# Reshaping an antibody against RlpA

The target is the bacterial endolytic peptidoglycan transglycosylase RlpA.

Target sequence (residues unprefixed): MKNLLITLVTMTATMTTAVSAHANIASWYGGKFHGKRTASGEIFNQHGLTVASNTHKLGSKLKVTNRANGKSVIVRVTDRGGFAKYGRTLDLSKGAFQKIASLGTGAIKVDIEKLH

Starting antibody Fv (heavy chain H:, light chain L:, each numbered sequentially): VH: QVQLVQSGAEVKKPGSSVKVSCKASGGIISKLVISWVRQAPGQGLEWMGWILALAERTNYAQKFQGRVIITADESSNTAYMELNSLKSEDTAVYYCAKDMADLSSGSDRDDPGYFDIWGQGTMVTVSS VL: DIVLTQTPLSLPVSLGDQASISCRSSQSLLDDDGNTNLHWYLQKPGQSPKLLIYKASNRFSGVPDRFSGSGSGTDFTLKISRVEAEDLGVYFCSQDLSNPSITFGAGTKLELK

Folding the sequences together gives this model.
């Protein structure tokens, strides 16, 4: 009778393997890019609340949550970049990153929610 | 300044495995892109793969897919390269190398793919 | 994979000579952002490789100005204006245009006559 309950435990273990995809990584950019034209055509303001993404449509709004502290920021997708080579998911404006982490942290694990 | 120090030379038999370590100092291993590159005696350089541990991402050269496992341990600040099913042609010096990409601060929009810091190399000899 | 062909494979020189090393790519290394993804390394005898030139023409920190890189598209050149004894070794070009395919040229050995 107790041996049939072990079968349910193995089912839960297989569910954890399906969730272990690659982490979403957000870095930040500013400085030399400030004042340059983005992929959307607008001028990049490093203090604004914007993000570069290669997978979300330009103009989309994302809620980006720092997994380490639970802080969130809403950003507009304005740009693209060559940052996906090593698995960065987002490149946040300096101002957006500062809402959810210290700049000296550099890059963080995030959860991403598309708002519309 | 980042420095990379590798484990010592190894002698292995065909069919066995080797795991070479690469300890970082002056940087956080999980925020670095670490590549492994090998050089057979008297031969050129051959890229094997990379890891970015923060992103939980690895990528392997096609030649080594299925035989190489690249990992990192953040608590020891060390990257590892394991090569399985060793053959005599796997006799080489194995290097770890740091990509210019460093996720400890603000980044370039584009990821680089060139190596500014190299470990000292680890000789692996595969003989019967 | 992108193939890099270096010429010559061996380059005998006298100290003080100018040296010129060619790297040819099987396809253009210019990316959509205008970067040229060709790099140069020197491996001195018994040492690890060291970065010399990145993105075709940029000298890495600490590299003497007697080293220069040039070229675009598929044809690249590394020049040494006056060879010194410390410049002897094997020079490799590399490319990183497409992940995961980082490749190296076969190397050019700069050696004394």
């Amino acid at each position: 009778m107790k041996n049939l309950l072990i079968t349910l435990v193995t089912m839960t273990a297989t569910m954890t393997t399906a969730v272990s995809a690659h982490a979403n990584i957000a870095s930040w950019y500013g400085g030399k890019f400030h004042g340059k034209r983005t992929a959307s055509g607008e001028i990049f303001n490093q203090h604004g609340l914007t993000v570069a993404s290669n997978t979300h449509k330009l103009g989309s709004k994302l809620k980006v949550t720092n997994r380490a502290n639970g802080k969130s920021v809403i950003v507009r997708v304005t740009d693209r970049g060559g940052f996906a080579k090593y698995g960065r998911t987002l490149d946040l404006s300096k101002g957006a990153f500062q809402k959810i982490a210290s700049l000296g942290t550099g890059a963080i694990k995030v959860d991403i929610e598309k708002l519309h | 300044q980042v420095q990379l120090v590798q484990s010592g030379a190894e002698v292995k038999k065909p069919g066995s495995s080797v795991k070479v370590s690469c300890k970082a100092s002056g940087g956080i291993i999980s925020k670095l892109v670490i590549s492994w590159v090998r050089q057979a005696p008297g031969q050129g350089l051959e890229w094997m793969g990379w890891i970015l541990a923060l992103a939980e991402r690895t990528n392997y050269a096609q030649k080594f897919q299925g035989r190489v496992i690249i990992t990192a341990d953040e608590s020891s600040n060390t990257a590892y390269m394991e090569l399985n099913s060793l053959k005599s042609e796997d006799t080489a010096v194995y290097y770890c190398a740091k990509d210019m990409a460093d996720l400890s601060s603000g980044s370039d929009r584009d990821d680089p793919g060139y190596f500014d810091i190299w470990g000292q190399g680890t000789m692996v000899t595969v003989s019967s | 994979d992108i193939v890099l062909t270096q010429t010559p494979l061996s380059l005998p020189v006298s100290l003080g000579d100018q040296a010129s090393i060619s790297c040819r790519s099987s396809q253009s290394l210019l990316d959509d952002d205008g970067n040229t993804n060709l790099h140069w390394y020197l491996q001195k005898p018994g040492q690890s490789p060291k970065l010399l030139i990145y993105k075709a023409s940029n000298r890495f920190s600490g590299v003497p100005d007697r080293f220069s890189g040039s070229g675009s598209g598929t044809d690249f050149t590394l020049k040494i204006s006056r060879v010194e004894a410390e410049d002897l070794g094997v020079y490799f070009c590399s490319q990183d245009l497409s992940n995961p395919s980082i490749t190296f040229g076969a190397g050019t050995k700069l050696e004394l006559k």

Every structure and outcome here comes from computer prediction, with nothing measured at the bench.

## The CDR-H3 loop

Would H:serine 104 to aspartate, H:arginine 109 to threonine and H:aspartate 111 to glutamate strengthen the binder's grip? No, the predicted grip weakens. H:Arg109 lies against Tyr29 and Phe33 and forms a salt bridge with Asp79, whereas the short threonine reaches only Gly82. H:Glu111 loses the aspartate's salt bridge to Arg88, and H:104 stays peripheral. The starting design remains the current lead.

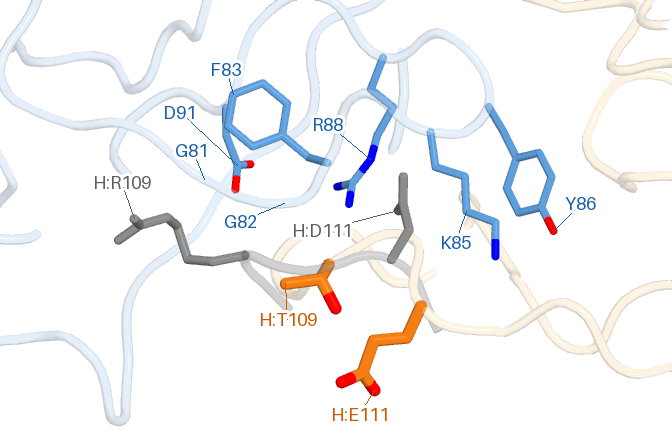
H:arginine 109 to threonine and H:aspartate 111 to glutamate near Gly82, Lys85 and Arg88, with old side chains gray, new ones orange and target residues blue. Only one of the repeated predictions is pictured each time, with dashes for its possible hydrogen bonds; only those that persist from model to model count as bonds in the text.

What's the likely effect of H:leucine 103 to phenylalanine, H:glycine 106 to alanine and H:arginine 109 to histidine? Likely a gain in binding. H:His109 nestles among Tyr29, Phe33 and Phe83 and hydrogen-bonds to Asp79 and Asp91, so its polar ring seems to suit this aromatic, acidic pocket. H:Ala106 adds packing against Trp28, while H:Phe103 keeps the leucine's contacts. The credit cannot be divided, and all three replacements enter the current lead.

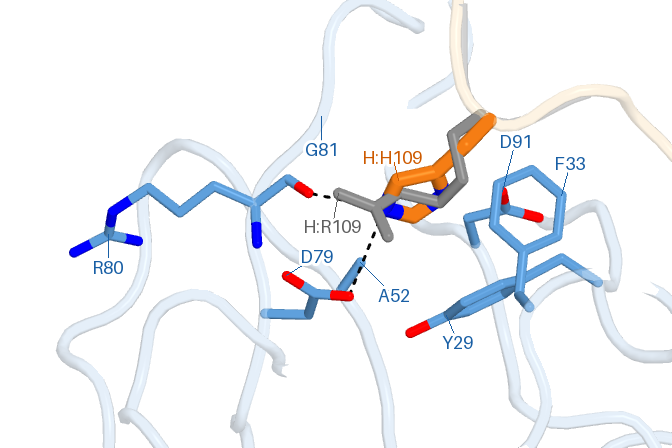
H:arginine 109 to histidine among Tyr29, Phe33, Asp79 and Asp91.

What do H:histidine 109 to methionine and H:proline 112 to leucine do to the strength of the complex? They are predicted to weaken it greatly. Methionine still touches Tyr29 and Phe33 but cannot supply the histidine's hydrogen bonds to the two aspartates. H:Leu112 also loses a backbone hydrogen bond to Tyr86.

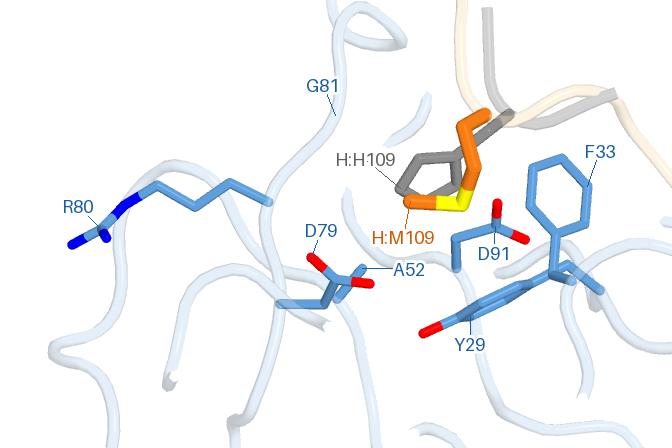
H:histidine 109 to methionine near Tyr29, Phe33 and Asp79.

Suppose H:serine 104 to glycine, H:aspartate 111 to glutamate and L:asparagine 99 to arginine were present. Would this be a poorer binder? Yes, a far poorer one in the model. This time H:Glu111 keeps the Arg88 salt bridge, and H:104 remains marginal. L:Arg99 puts a positive charge beside Lys85, where the asparagine is neutral, so repulsion may contribute.

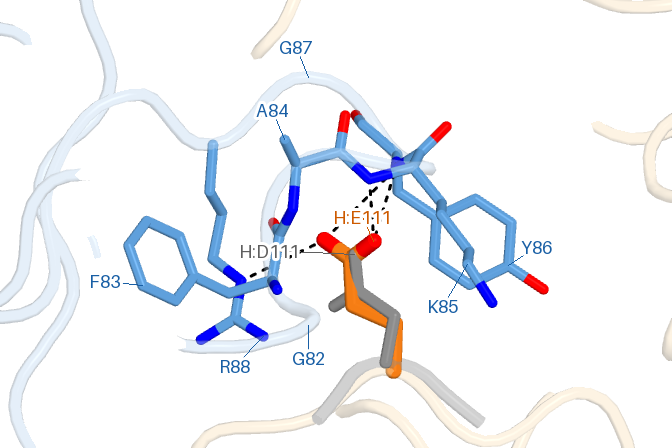
H:aspartate 111 to glutamate beside Lys85, Tyr86 and Arg88.

## CDR-H2 alongside CDR-H3

Would you expect H:leucine 52 to tryptophan and H:histidine 109 to aspartate to destabilise the complex? Yes, it is likely destabilised. H:Trp52 extends its packing from Tyr86 to Ile25, Gly87 and Arg88. However, H:Asp109 gives up most of the histidine's contacts and brings a negative charge to an already acidic pocket, probably a poor match.

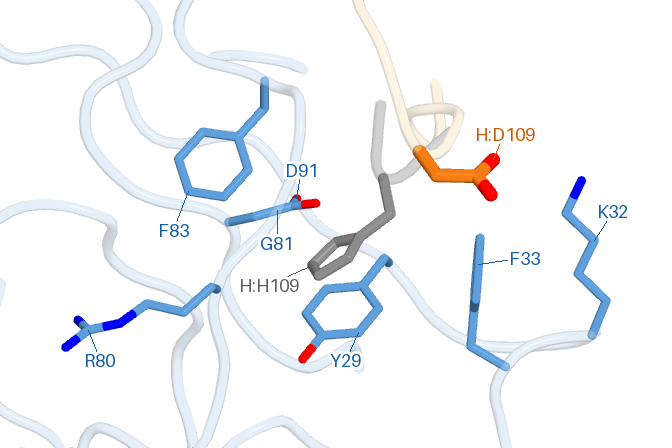
H:histidine 109 to aspartate near Tyr29, Phe33 and Asp91.

Would H:arginine 57 to phenylalanine and H:proline 112 to asparagine tighten the grip? No, the modelled grip loosens. H:Phe57 keeps His22 and Gly87 and adds Tyr86, and H:Asn112 preserves the backbone bond to Tyr86. The cost may be indirect, since H:Ser107 loses a hydrogen bond to Trp28 and H:Asp108 loses one to Arg88.

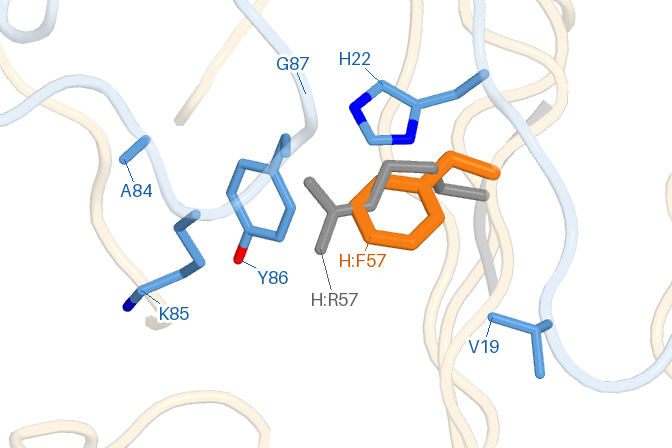
H:arginine 57 to phenylalanine beside His22, Tyr86 and Gly87.

What's the likely effect of H:serine 104 to phenylalanine, H:serine 105 to alanine and H:serine 107 to phenylalanine? Likely a large loss in binding. The variant cannot be placed reliably, so its contacts are unknown. In the current lead, H:Ser107 hydrogen-bonds to Trp28, Arg88 and Asp91, a polar niche that may not accept a bulky ring. The other two serines only graze the target.

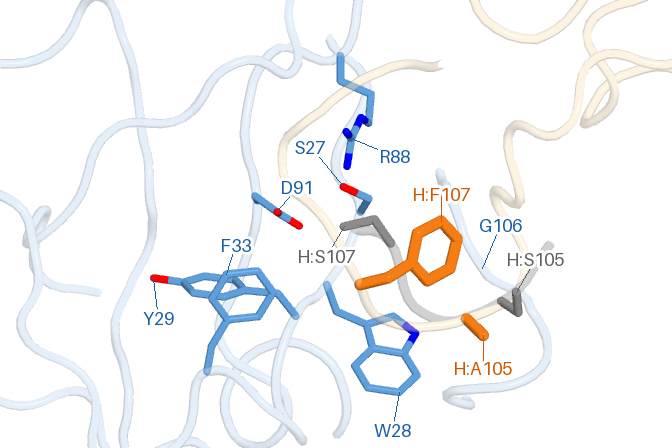
H:serine 107 to phenylalanine and H:serine 105 to alanine, with Trp28, Arg88 and Asp91.

What do H:arginine 57 to asparagine, H:histidine 109 to tryptophan and H:aspartate 111 to glycine do to the complex? They weaken it in the prediction. H:Trp109 packs widely and bonds to Asp91, but no longer to Asp79. H:Gly111 abandons the Arg88 salt bridge and the hydrogen bonds to the backbone from Ala84 to Tyr86, and H:Asn57 lets go of His22.

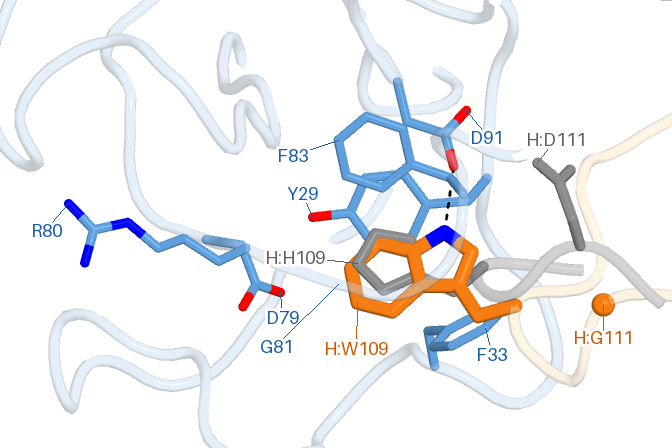
H:histidine 109 to tryptophan and H:aspartate 111 to glycine, with Tyr29, Phe83 and Asp91.

Suppose a round brought H:leucine 52 to tyrosine, H:phenylalanine 103 to glutamate and L:asparagine 99 to methionine. Would binding suffer? Yes, it is predicted to suffer badly. H:Phe103 rests on Arg88 and Ala107 and pairs with the Ala107 backbone, whereas glutamate finds no lasting contact. That seems the likeliest cause, as H:Tyr52 still meets Tyr86 and L:Met99 still meets Lys85.

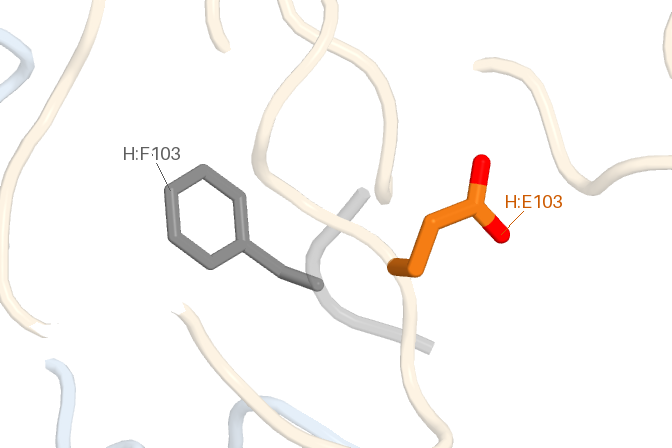
H:phenylalanine 103 to glutamate, with the old binder overlaid on the new pose and no target residue near enough to draw.

## Around Trp28 and Tyr86

Would you expect H:alanine 106 to tyrosine and H:glycine 113 to tryptophan to destabilise the complex? Yes, it is likely much less stable. H:Tyr106 stays on Trp28, and H:Trp113 gains packing against Lys85 and Tyr86. Yet H:Ser107, H:Asp108 and H:His109 each lose a hydrogen bond, suggesting that the added bulk shifts the loop.

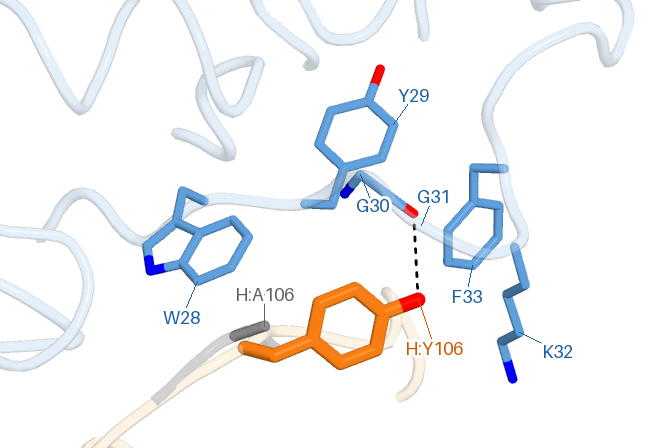
H:alanine 106 to tyrosine near Trp28, Tyr29 and Lys32.

Would H:leucine 52 to arginine, H:serine 105 to leucine and L:asparagine 37 to serine strengthen the grip? No, the computed grip is far weaker. H:Arg52 still lies against Tyr86, H:Leu105 only brushes Gly106, and neither residue at L:37 engages the target. H:Asp110 loses its bond to Gly82, but the contacts do not explain so large a drop.

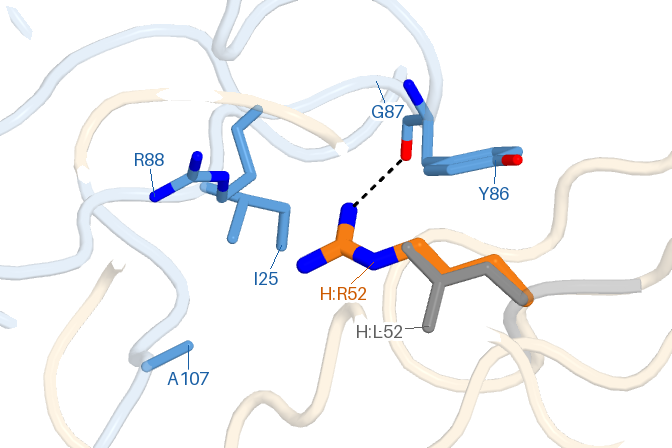
H:leucine 52 to arginine near Ile25, Tyr86 and Arg88.

What's the likely effect of H:aspartate 99 to glutamate and H:proline 112 to glycine? Likely a loss in binding. The longer acid keeps its hydrogen bond to Tyr86, but H:Gly112 loses the proline's backbone bond to that residue. The loop also sheds hydrogen bonds to Trp28, Gly82 and Arg88, hinting at a looser fit.

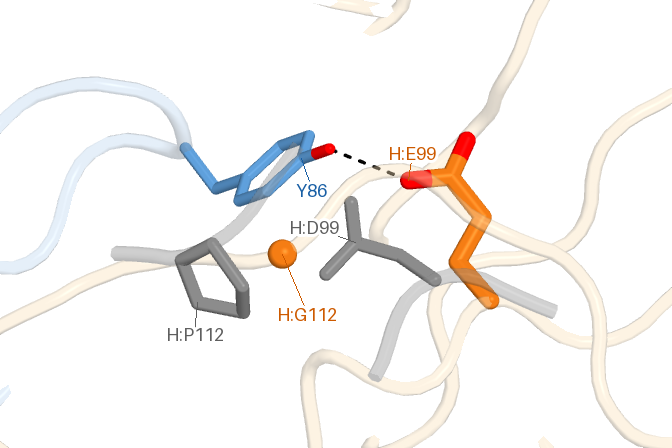
H:aspartate 99 to glutamate and H:proline 112 to glycine around Tyr86.

What do H:phenylalanine 103 to asparagine, H:serine 107 to lysine and H:aspartate 108 to serine do to the complex? They are expected to weaken it sharply. Each removes something: H:Asn103 holds Ala107 but leaves Arg88, H:Lys107 makes none of the serine's hydrogen bonds, and the uncharged H:Ser108 forfeits a salt bridge with Lys32.

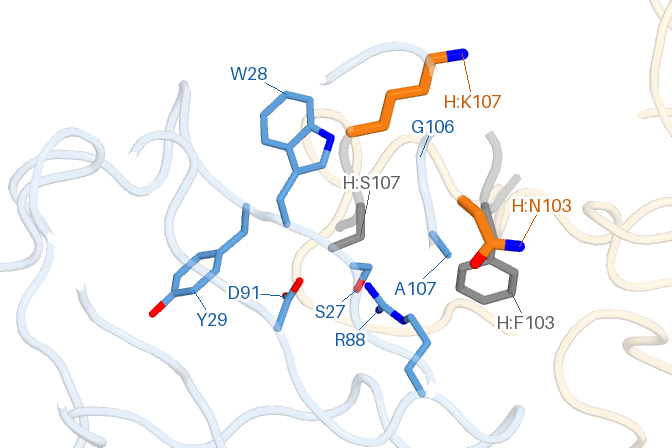
H:phenylalanine 103 to asparagine and H:serine 107 to lysine, with Trp28, Arg88 and Ala107.

## From Lys109 to the loop at Lys85

Suppose H:leucine 54 to tryptophan and H:alanine 101 to aspartate were present. Would this be a poorer binder? No, it is predicted to be a better one. H:Trp54 keeps Ile25 and Ala107, spreads onto Ile108 and Lys109, and bonds to Lys109 through its backbone, although H:Glu56 loses its salt bridge there. H:Asp101 meets Tyr86 and pairs with Arg88, where alanine has no stable contact. Either could drive the gain, and both join the current lead.

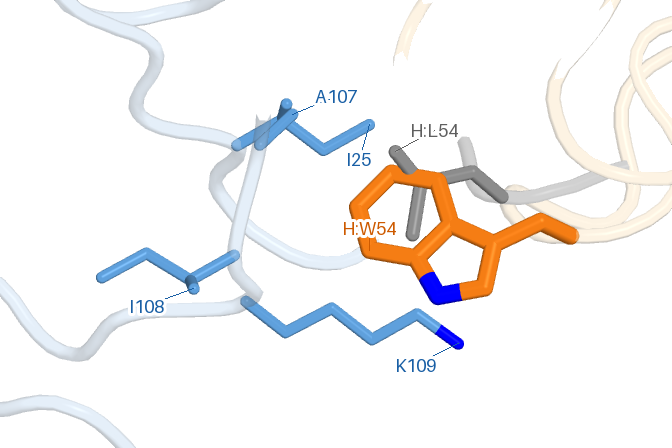
H:leucine 54 to tryptophan beside Ile25, Ala107, Ile108 and Lys109.

Would you expect H:aspartate 101 to phenylalanine, H:serine 105 to asparagine and H:glycine 113 to phenylalanine to destabilise the complex? Yes, stability likely falls. H:Phe101 touches Tyr86 and Arg88 but cannot form the salt bridge, and new packing by H:Phe113 against Lys85 apparently does not compensate. H:105 stays at the fringe.

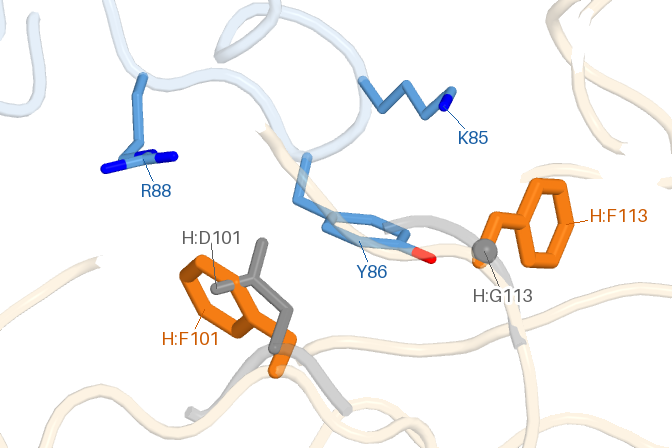
H:aspartate 101 to phenylalanine and H:glycine 113 to phenylalanine near Lys85, Tyr86 and Arg88.

Would H:serine 105 to valine, H:proline 112 to serine and L:isoleucine 102 to leucine strengthen the grip? Yes, predicted binding strengthens. Both before and after, H:105 only skims Gly106, H:112 skims Lys85 and Tyr86, and L:102 has no lasting target contact. The contacts leave this gain unexplained, and all three replacements are kept.

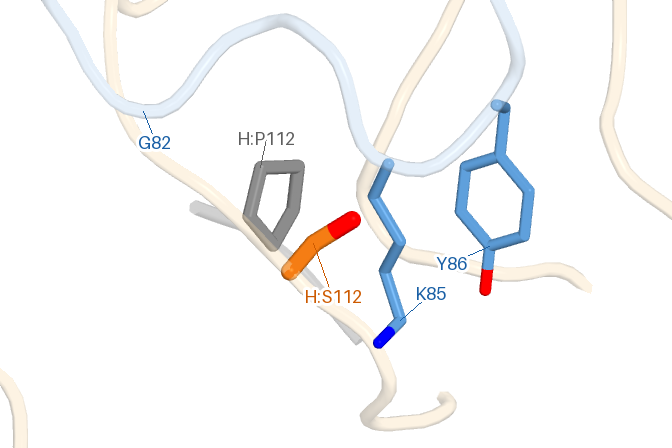
H:proline 112 to serine near Gly82, Lys85 and Tyr86.

## The whole interface

That round yields the best design overall, predicted to bind far better than the start. It carries H:Trp54, H:Asp101, H:Phe103, H:Val105, H:Ala106, H:His109, H:Ser112 and L:Leu102.

Final sequence: VH: QVQLVQSGAEVKKPGSSVKVSCKASGGIISKLVISWVRQAPGQGLEWMGWILAWAERTNYAQKFQGRVIITADESSNTAYMELNSLKSEDTAVYYCAKDMDDFSVASDHDDSGYFDIWGQGTMVTVSS VL: DIVLTQTPLSLPVSLGDQASISCRSSQSLLDDDGNTNLHWYLQKPGQSPKLLIYKASNRFSGVPDRFSGSGSGTDFTLKISRVEAEDLGVYFCSQDLSNPSLTFGAGTKLELK

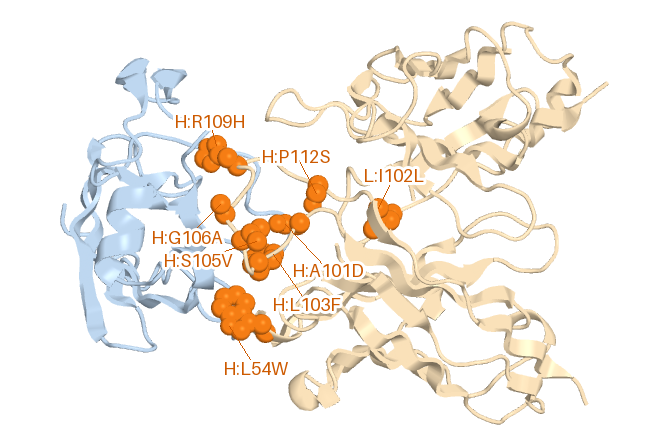
The final complex, with the target pale blue, the binder pale orange and side chains that differ from the start as orange spheres.

What does RlpA want from a binder? Because the replacements come in groups, each preference is an inference. The predictions favor histidine at H:109, the only residue tried that hydrogen-bonds to both Asp79 and Asp91 in the aromatic pocket. They favor small residues by Trp28, namely alanine at H:106 and serine at H:107, and aromatic rings at H:54 and H:103 over Ile25 and Ala107. From Lys85 to Arg88 they favor acidic partners, with aspartates at H:99, H:101, H:111 and L:96, while H:Val33 and H:Trp50 pack against Tyr86.

The predictions disfavor designs that add positive charge near that basic stretch, put polar side chains at H:103, or crowd H:106, H:107 or H:113 with large residues. Extra packing tends not to pay when CDR-H3 gives up several polar contacts in exchange.